# Designing a minibinder against a Butyricimonas Mrr domain protein

A phenylalanine on a beta strand marks this site, alongside aliphatic side chains from a second strand, a loop and a helix. The target is a restriction endonuclease type IV Mrr domain-containing protein from Butyricimonas, possibly just one domain of it.

Target sequence: MDVNEKIVECWLNNCKEMFTMSDVVYDKYFSAIDLLAVGLKGESGIEVWDIEVKFKSKIIISDTDRKQNGYRYIRQQLVSDDRDKRVREIVASSDCEIKKVLITTRHFLSRKKATYWEERFRKDGITLYFFDDIIVELREHAKGLNKSNDDILQVLRLLDHLSI

Starting binder, 72 residues: MTEREQIEAVKARIDRVIDGQSSNARKMLRLIYRVLQDKRDGDVEPEYAGPSVADIAQMVDILVRLDALLNQ

Predicted complex (target, then binder):
């Protein structure tokens, strides 16, 4: 699990109060879910998030099926019957609501076309969260801690101590 | 069985399993325990009561199952 996925897992565990599992294989080609998260949701009962993490510093989303930045690739990956079947099998629930989540940066969605891409994802049932906001939430959470066993939170506590 | 009795049954199940779980699963089970205590005490309006006791019981089962899979 790479550092970007560790940051997201830390946020899910500490800010969203969810239990996480990483690199969940779901097909015969060894495709994997980056993060699966489960939590309690108000009146709706059990909440399950099926999460892809995409951090790209220099490239933006395109209307292609390219693995690196293609909208159609991301959609095909997240909205997959095999993936849903595996999630329901792992959580042993055929009727749980599965939330499809892409976690990326605002830069990846293009400054000029952000609204267009946000609407496309929304129409396909994919919820967006941004590292831009996640880091802010984690830094605020870390300020309330005296100490932590989590490496990400400890780095954030150090940054806060140094006023960076 | 009353809701209070159902809550105590789920709390007892957590007590039986929690020591066998990973650190991350134990943290979530403690959170769930607190949610059950809040329901038992009746501190919330019925329309904002949060997840049902049955949903909470299901979450406990899911957590134990997932934690077992992670530790294979």
């Amino acid at each position: 699990m790479d550092v970007n996925e560790k940051i997201v897992e830390c946020w899910l565990n500490n800010c969203k109060e969810m239990f996480t599992m990483s690199d969940v294989v779901y097909d015969k080609y060894f495709s994997a879910i980056d993060l699966l998260a489960v939590g309690l949701k108000g009146e709706s009962g059990i909440e399950v998030w099926d999460i892809e993490v995409k951090f790209k510093s220099k490239i933006i989303i395109s209307d292609t099926d390219r693995k690196q930045n293609g909208y159609r690739y991301i959609r095909q990956q997240l909205v997959s019957d095999d993936r849903d079947k595996r999630v329901r099998e792992i959580v042993a629930s055929s009727d749980c609501e599965i939330k499809k989540v892409l976690i990326t940066t605002r830069h990846f969605l293009s400054r000029k076309k952000a609204t267009y891409w946000e609407e496309r994802f929304r129409k396909d049932g994919i919820t967006l969260y941004f590292f831009d906001d996640i880091i802010v939430e984690l830094r605020e959470h870390a300020k309330g801690l005296n100490k932590s066993n989590d490496d990400i939170l400890q780095v954030l506590r150090l940054l806060d101590h140094l006023s960076i | 069985m009353t809701e209070r009795e159902q809550i105590e049954a789920v709390k007892a199940r957590i007590d039986r399993v929690i020591d066998g779980q990973s650190s991350n699963a134990r943290k979530m089970l403690r959170l769930i325990y607190r949610v059950l205590q809040d329901k038992r005490d009746g501190d919330v309006e019925p329309e904002y009561a949060g997840p049902s006791v049955a949903d909470i019981a299901q979450m406990v089962d899911i957590l134990v199952r997932l934690d077992a899979l992670l530790n294979q």

At the start, binder residues Asn24, Leu63, Leu66 and Leu70 surround that phenylalanine, Phe19, and the binder's third helix also covers target Val38, Leu40, Ile46 and Ile90. All structures and binding effects here are computed, not measured. Each step mutates the reference, meaning the best design so far, and is compared with it.

1. Is the Q58H variant a weaker or stronger partner for the target? Prediction: weaker, it appears. Gln58, on the binder's third helix, rests against target Ile46. With histidine there, the complex cannot be modelled reliably, so any new contacts are unknown. The starting design remains the reference.

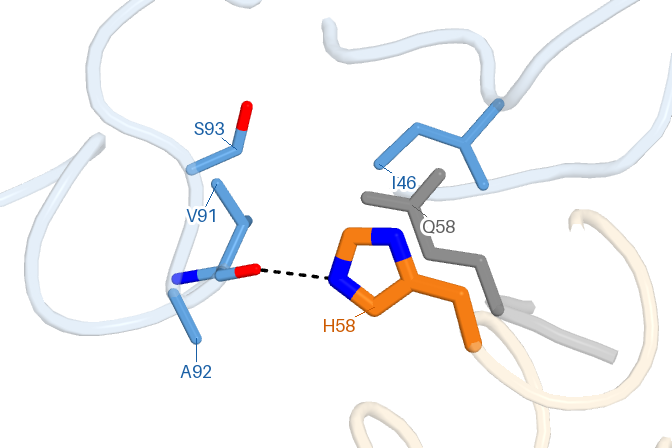
Q58H near target Ile46, Val91, Ala92 and Ser93, with the old side chain gray, the new one orange and target residues blue. The close-ups each come from a single predicted structure, whose polar contacts are dashed; a bond that most other predictions lack is treated as absent in the text.

2. How does L66V affect the binder's affinity for the target? Prediction: affinity decreases. Binder Leu66, also on the third helix, meets target Phe19, Val38 and Ile90. The variant yields no dependable structure, but valine is shorter and less suited to helices, so it may fall short of this hydrophobic patch. Leucine stays.

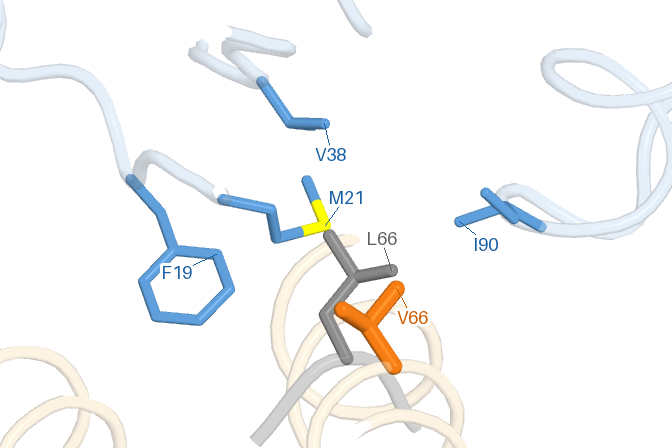
L66V with target Phe19, Met21, Val38 and Ile90.

3. Does Q58G weaken or strengthen the association with the target? Prediction: it weakens it greatly. Glycine removes the side chain that lies against target Ile46, and the binding geometry becomes uncertain. Its backbone flexibility may also destabilize the binder's helix. The mutation is dropped.

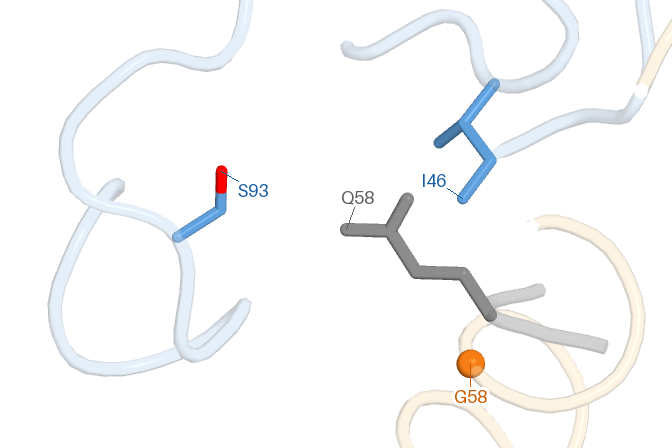
Q58G beside target Ile46 and Ser93.

4. Is the S23R variant a weaker or stronger partner? Prediction: stronger, it appears. Ser23, on the binder's second helix, has no consistent contact with the target, whereas arginine reaches Asn149 in a target loop. The long polar side chain plausibly extends the edge of the interface. This variant becomes the reference.

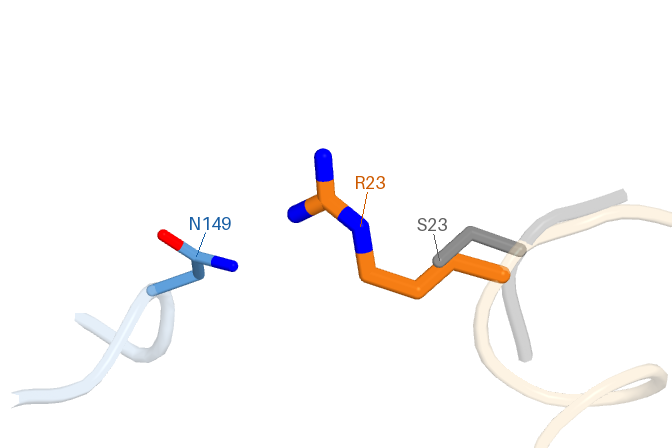
S23R with target Asn149.

5. What do A49Y and L66V together do to affinity? Prediction: affinity decreases sharply. Ala49, in a binder loop, only grazes target Glu43, while binder Leu66 contacts target Phe19, Met21, Val38 and Ile90. The variant cannot be placed with confidence. L66V is unfavorable alone in step 2, but the tyrosine's share is unknown. Neither is kept.

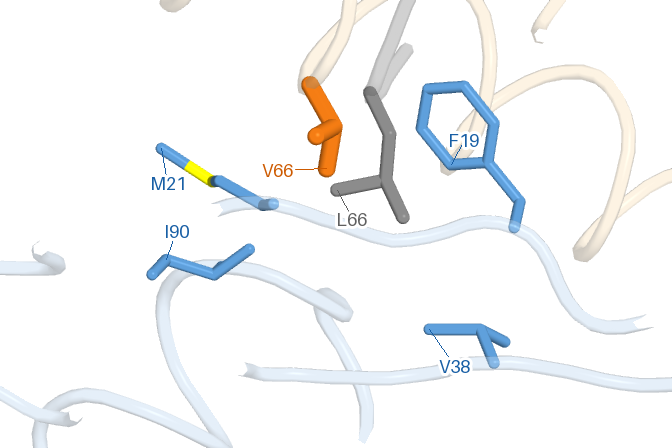
L66V, one mutation of the pair, among target Phe19, Met21, Val38 and Ile90.

6. Does L63Y weaken or strengthen the association? Prediction: it weakens it greatly. Leu63, on the binder's third helix, sits against target Phe19. Although aromatic rings can stack, no trustworthy arrangement emerges with tyrosine, perhaps because the space is too tight for its ring and hydroxyl. The reference is unchanged.

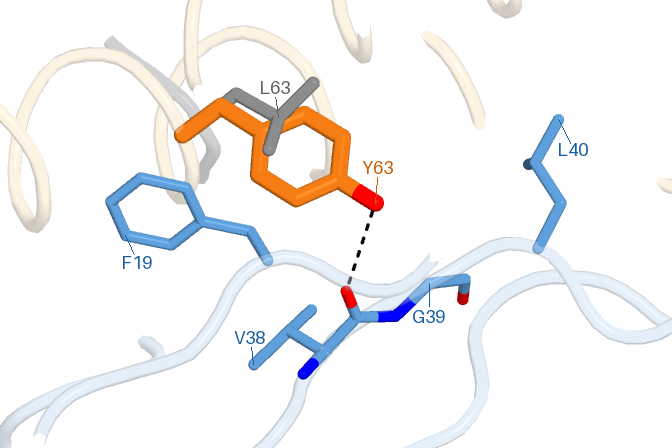
L63Y near target Phe19, Val38, Gly39 and Leu40.

7. Is a variant with both L63Y and L70I a weaker or stronger partner? Prediction: much weaker, it appears. Both binder leucines touch target Phe19, and Leu70, farther along the helix, also meets target Met21. The new contacts are unresolved. Isoleucine evidently fails to rescue the tyrosine, though its own effect is not isolated. Both are dropped.

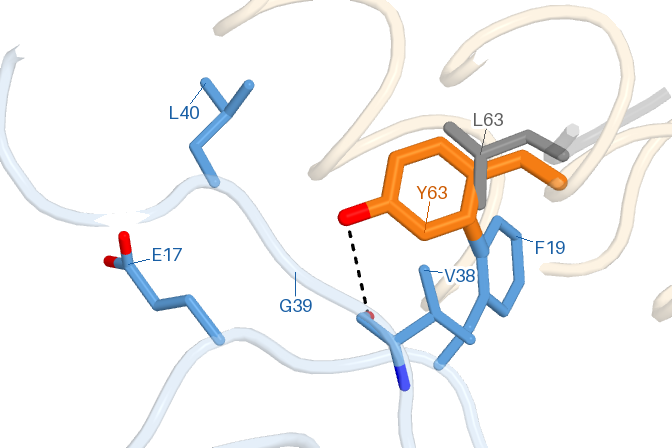
L63Y from the double mutant, with target Glu17, Phe19, Val38 and Leu40.

8. What is the effect of L66F on affinity? Prediction: affinity falls steeply. Binder Leu66 fits among target Phe19, Met21, Val38 and Ile90. Phenylalanine is also hydrophobic, yet gives no reliable model of the complex, which suggests that a rigid, flat ring is a poor shape for this patch. It is not retained.

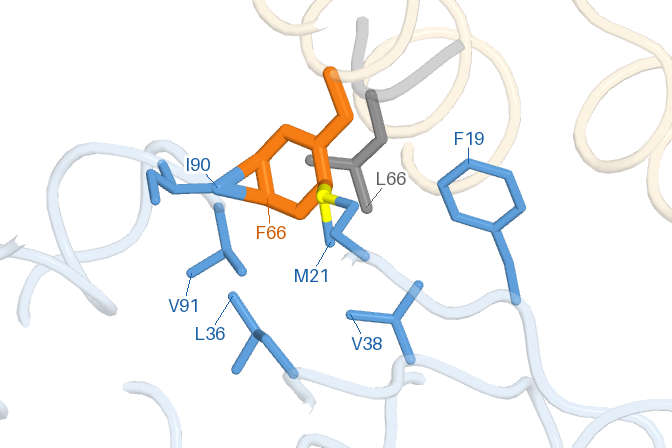
L66F amid target Phe19, Met21, Leu36, Val38, Ile90 and Val91.

9. Does D67W weaken or strengthen the association? Prediction: it weakens it severely. Asp67, on the binder's third helix, borders target Phe19. With tryptophan, the binder's placement is uncertain; the bulky ring may crowd the side chains already gathered around that phenylalanine. Aspartate stays.

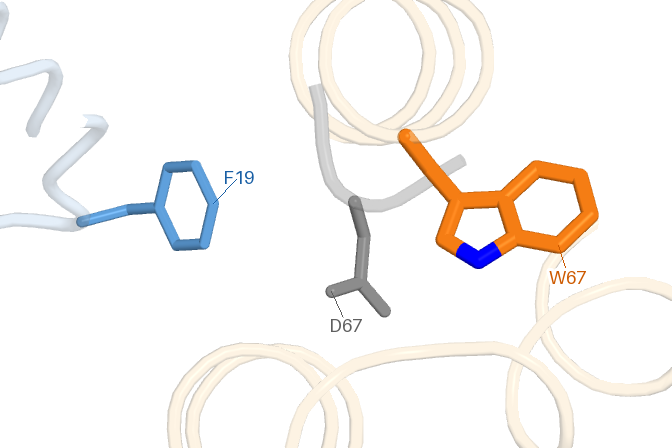
D67W next to target Phe19.

10. Is the Q58R variant a weaker or stronger partner? Prediction: weaker, it appears. Binder Gln58 leans on target Ile46, and the arginine variant has no well-defined bound structure. Since histidine and glycine also rank lower, glutamine's neutral, flexible side chain may offer the closest fit beside this nonpolar residue. The reference stands.

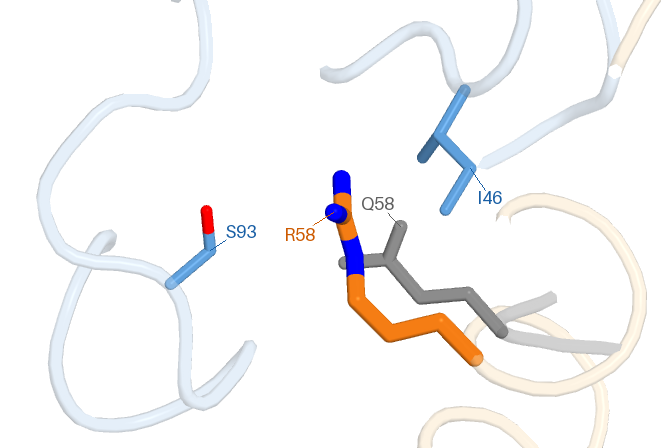
Q58R alongside target Ile46 and Ser93.

11. How does P51V affect affinity? Prediction: affinity increases greatly. In the binder's loop, Pro51 touches target Gly42, whereas valine contacts target Leu40. Binder Glu47 also gains a salt bridge with target Lys41, although it approaches the like-charged target Glu17. Removing proline's backbone constraint may let the loop settle more closely against the target. P51V joins S23R in the reference.

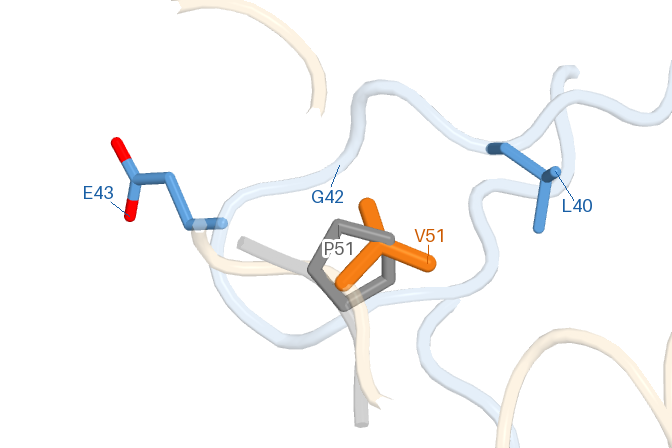
P51V with target Leu40, Gly42 and Glu43.

12. Does D55I weaken or strengthen the association? Prediction: it does neither appreciably. Asp55, on the binder's third helix, lies against target Gly45; isoleucine keeps that contact and adds target Ile46. However, binder Val51 loses target Leu40 and binder Leu69 loses target Met21, so gains and losses may cancel. The mutation is not carried forward.

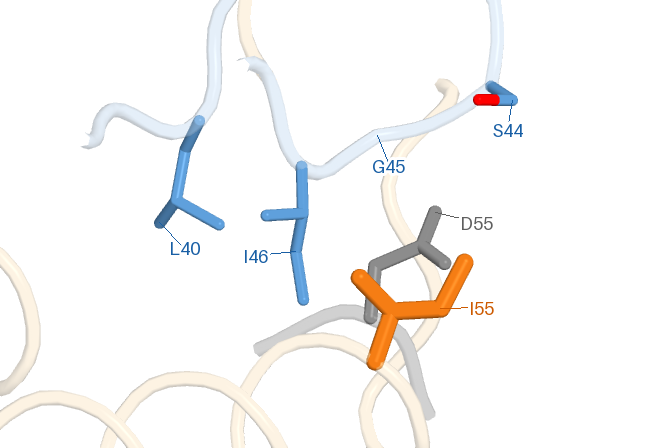
D55I near target Leu40, Ser44, Gly45 and Ile46.

13. Is a variant with M59H and D67N a weaker or stronger partner? Prediction: far weaker, it appears. Met59, on the binder's third helix, spans target Val38, Gly39, Leu40 and Ile46. Histidine adds a hydrogen bond to the backbone of target Gly45, but both it and binder Gln58 lose Ile46. Binder residue 67 only brushes target Phe19, before and after. Poorer hydrophobic packing at position 59 is a plausible cause, though neither mutation is tested alone. Both are discarded.

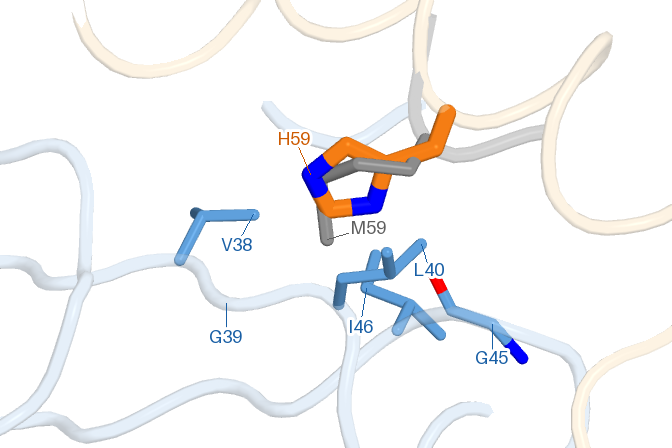
M59H among target Val38, Gly39, Leu40, Gly45 and Ile46.

14. What does Y48E do to affinity? Prediction: affinity drops sharply. Tyr48, in the binder's loop, hydrogen bonds to target Glu17 and lies across target Leu40 and Lys41. Glutamate holds none of these contacts, probably because it lacks the ring and is repelled by Glu17. Binder Glu47 also loses its salt bridge, and binder Gln58 parts from target Ile46. Tyrosine stays.

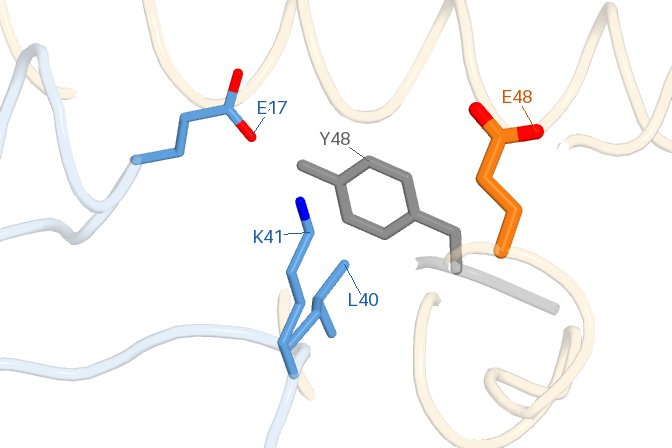
Y48E with target Glu17, Leu40 and Lys41.

15. Does R65F weaken or strengthen the association? Prediction: it weakens it greatly. Arg65, on the binder's third helix, hydrogen bonds to the backbone of target Glu89 and Ile90 and touches target Ala92. Arginine suits the carbonyls exposed near a helix end, whereas phenylalanine cannot donate these bonds and merely skims Ile90. Binder Ile62 and Leu66 also lose target Val38, and binder Leu69 loses target Met21, suggesting that arginine anchors the helix. The reference is unchanged.

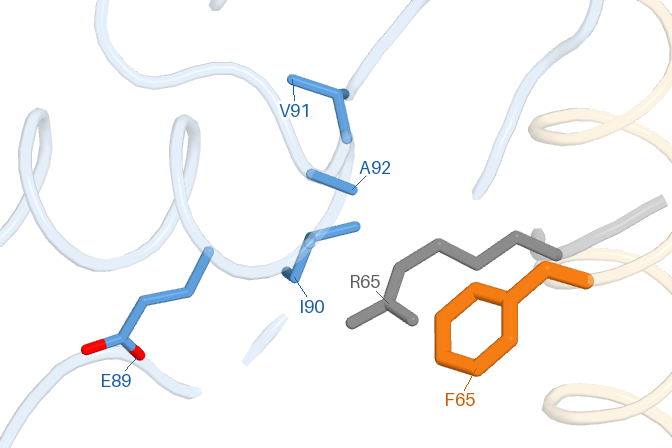
R65F beside target Glu89, Ile90, Val91 and Ala92.

16. Is a variant with I32L and L66W a weaker or stronger partner? Prediction: weaker, it appears. Residue 32, on the binder's second helix, touches target Leu40 either way. Tryptophan keeps the contacts of binder Leu66, adds target Thr20, Met21, Leu36 and Ala37, and hydrogen bonds to the backbone of target Ile90. Binder Arg23 regains target Asn149, while binder Arg65 loses target Ala92. The broader contacts do not explain the decline, and neither mutation is isolated. Both are dropped.

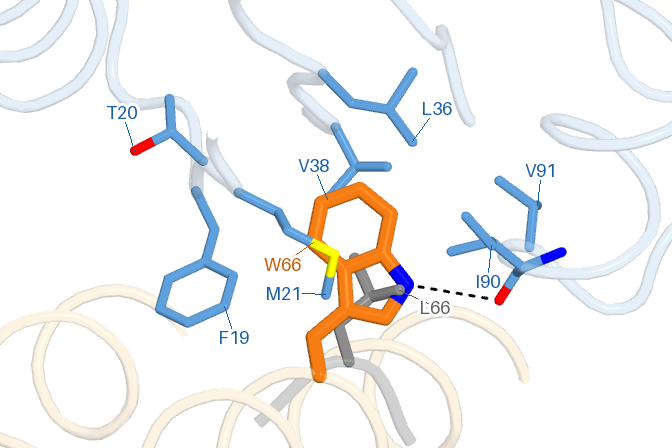
L66W amid target Phe19, Thr20, Met21, Leu36, Val38 and Ile90.

17. What is the effect of L66M on affinity? Prediction: affinity increases. Like binder Leu66, methionine contacts target Phe19 and Val38, but it exchanges target Ile90 for Met21 and Leu36 on the target's strands. Its slender, flexible chain may supply the reach that valine lacks without the rigid bulk of phenylalanine or tryptophan. L66M enters the reference.

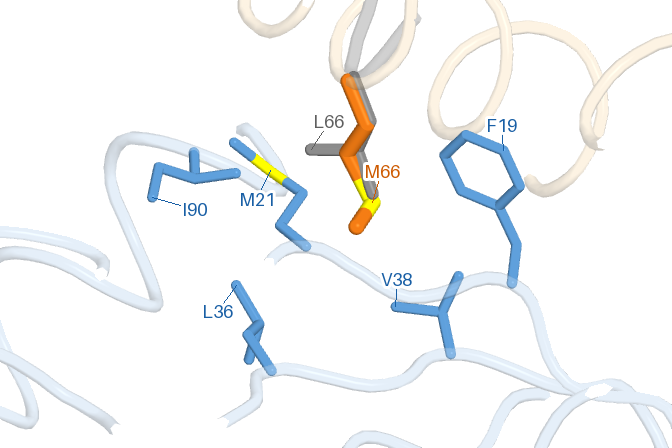
L66M with target Phe19, Met21, Leu36, Val38 and Ile90.

18. Do I56L and L63V together weaken or strengthen the association? Prediction: they strengthen it. On the binder's third helix, residue 56 still meets target Leu40 and residue 63 still meets target Phe19. Binder Met28 gains target Met18, Phe19 and Leu40, while binder Leu70 leaves Phe19. The pair may make room for Met28, though neither mutation can be credited alone. Both are kept.

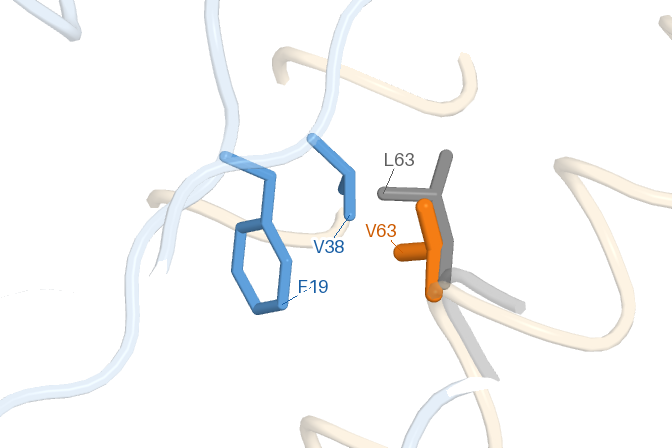
L63V beside target Phe19 and Val38.

The best design overall carries S23R, P51V, I56L, L63V and L66M. Its interface is modelled with confidence, and it is predicted to bind far better than the start.

Final sequence: MTEREQIEAVKARIDRVIDGQSRNARKMLRLIYRVLQDKRDGDVEPEYAGVSVADLAQMVDIVVRMDALLNQ

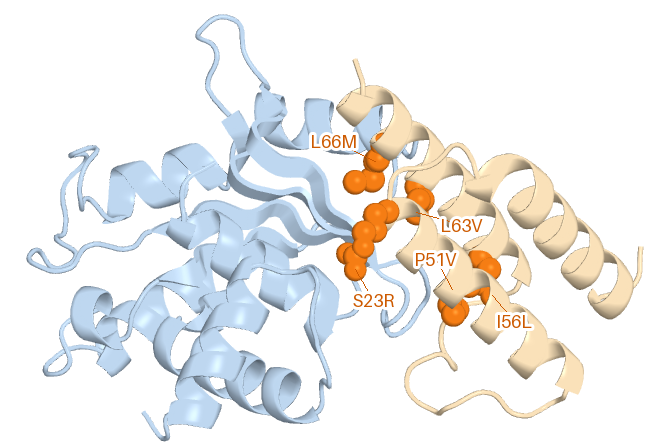
The whole final complex, with the target pale blue, the binder pale orange and side chains that differ from the start as orange spheres.

For this target, the predictions favor flexible or compact hydrophobic side chains over Phe19, Met21, Val38 and Leu40. The binder supplies methionines at 28, 59 and 66, supported by Ile62, Leu70 and the pairing of Leu56 with Val63.

Around that core, the models favor specific polar residues on the binder: Arg65 for the backbone of target Glu89 and Ile90, Tyr48 for target Glu17, and Gln58 beside target Ile46. In the binder's loop, valine is preferred to proline at 51 and comes with a salt bridge from binder Glu47 to target Lys41. Arginine is preferred to serine at 23, although neither it nor Val51 keeps a steady target contact in the final model.

The predictions argue against aromatic rings at binder positions 63, 65, 66 and 67, valine at 66, glutamate at 48, and histidine, glycine or arginine at 58. Histidine at 59 is suspect, on the evidence of a double mutant only. Near target Phe19, a side chain's shape appears to matter more than how much surface it covers.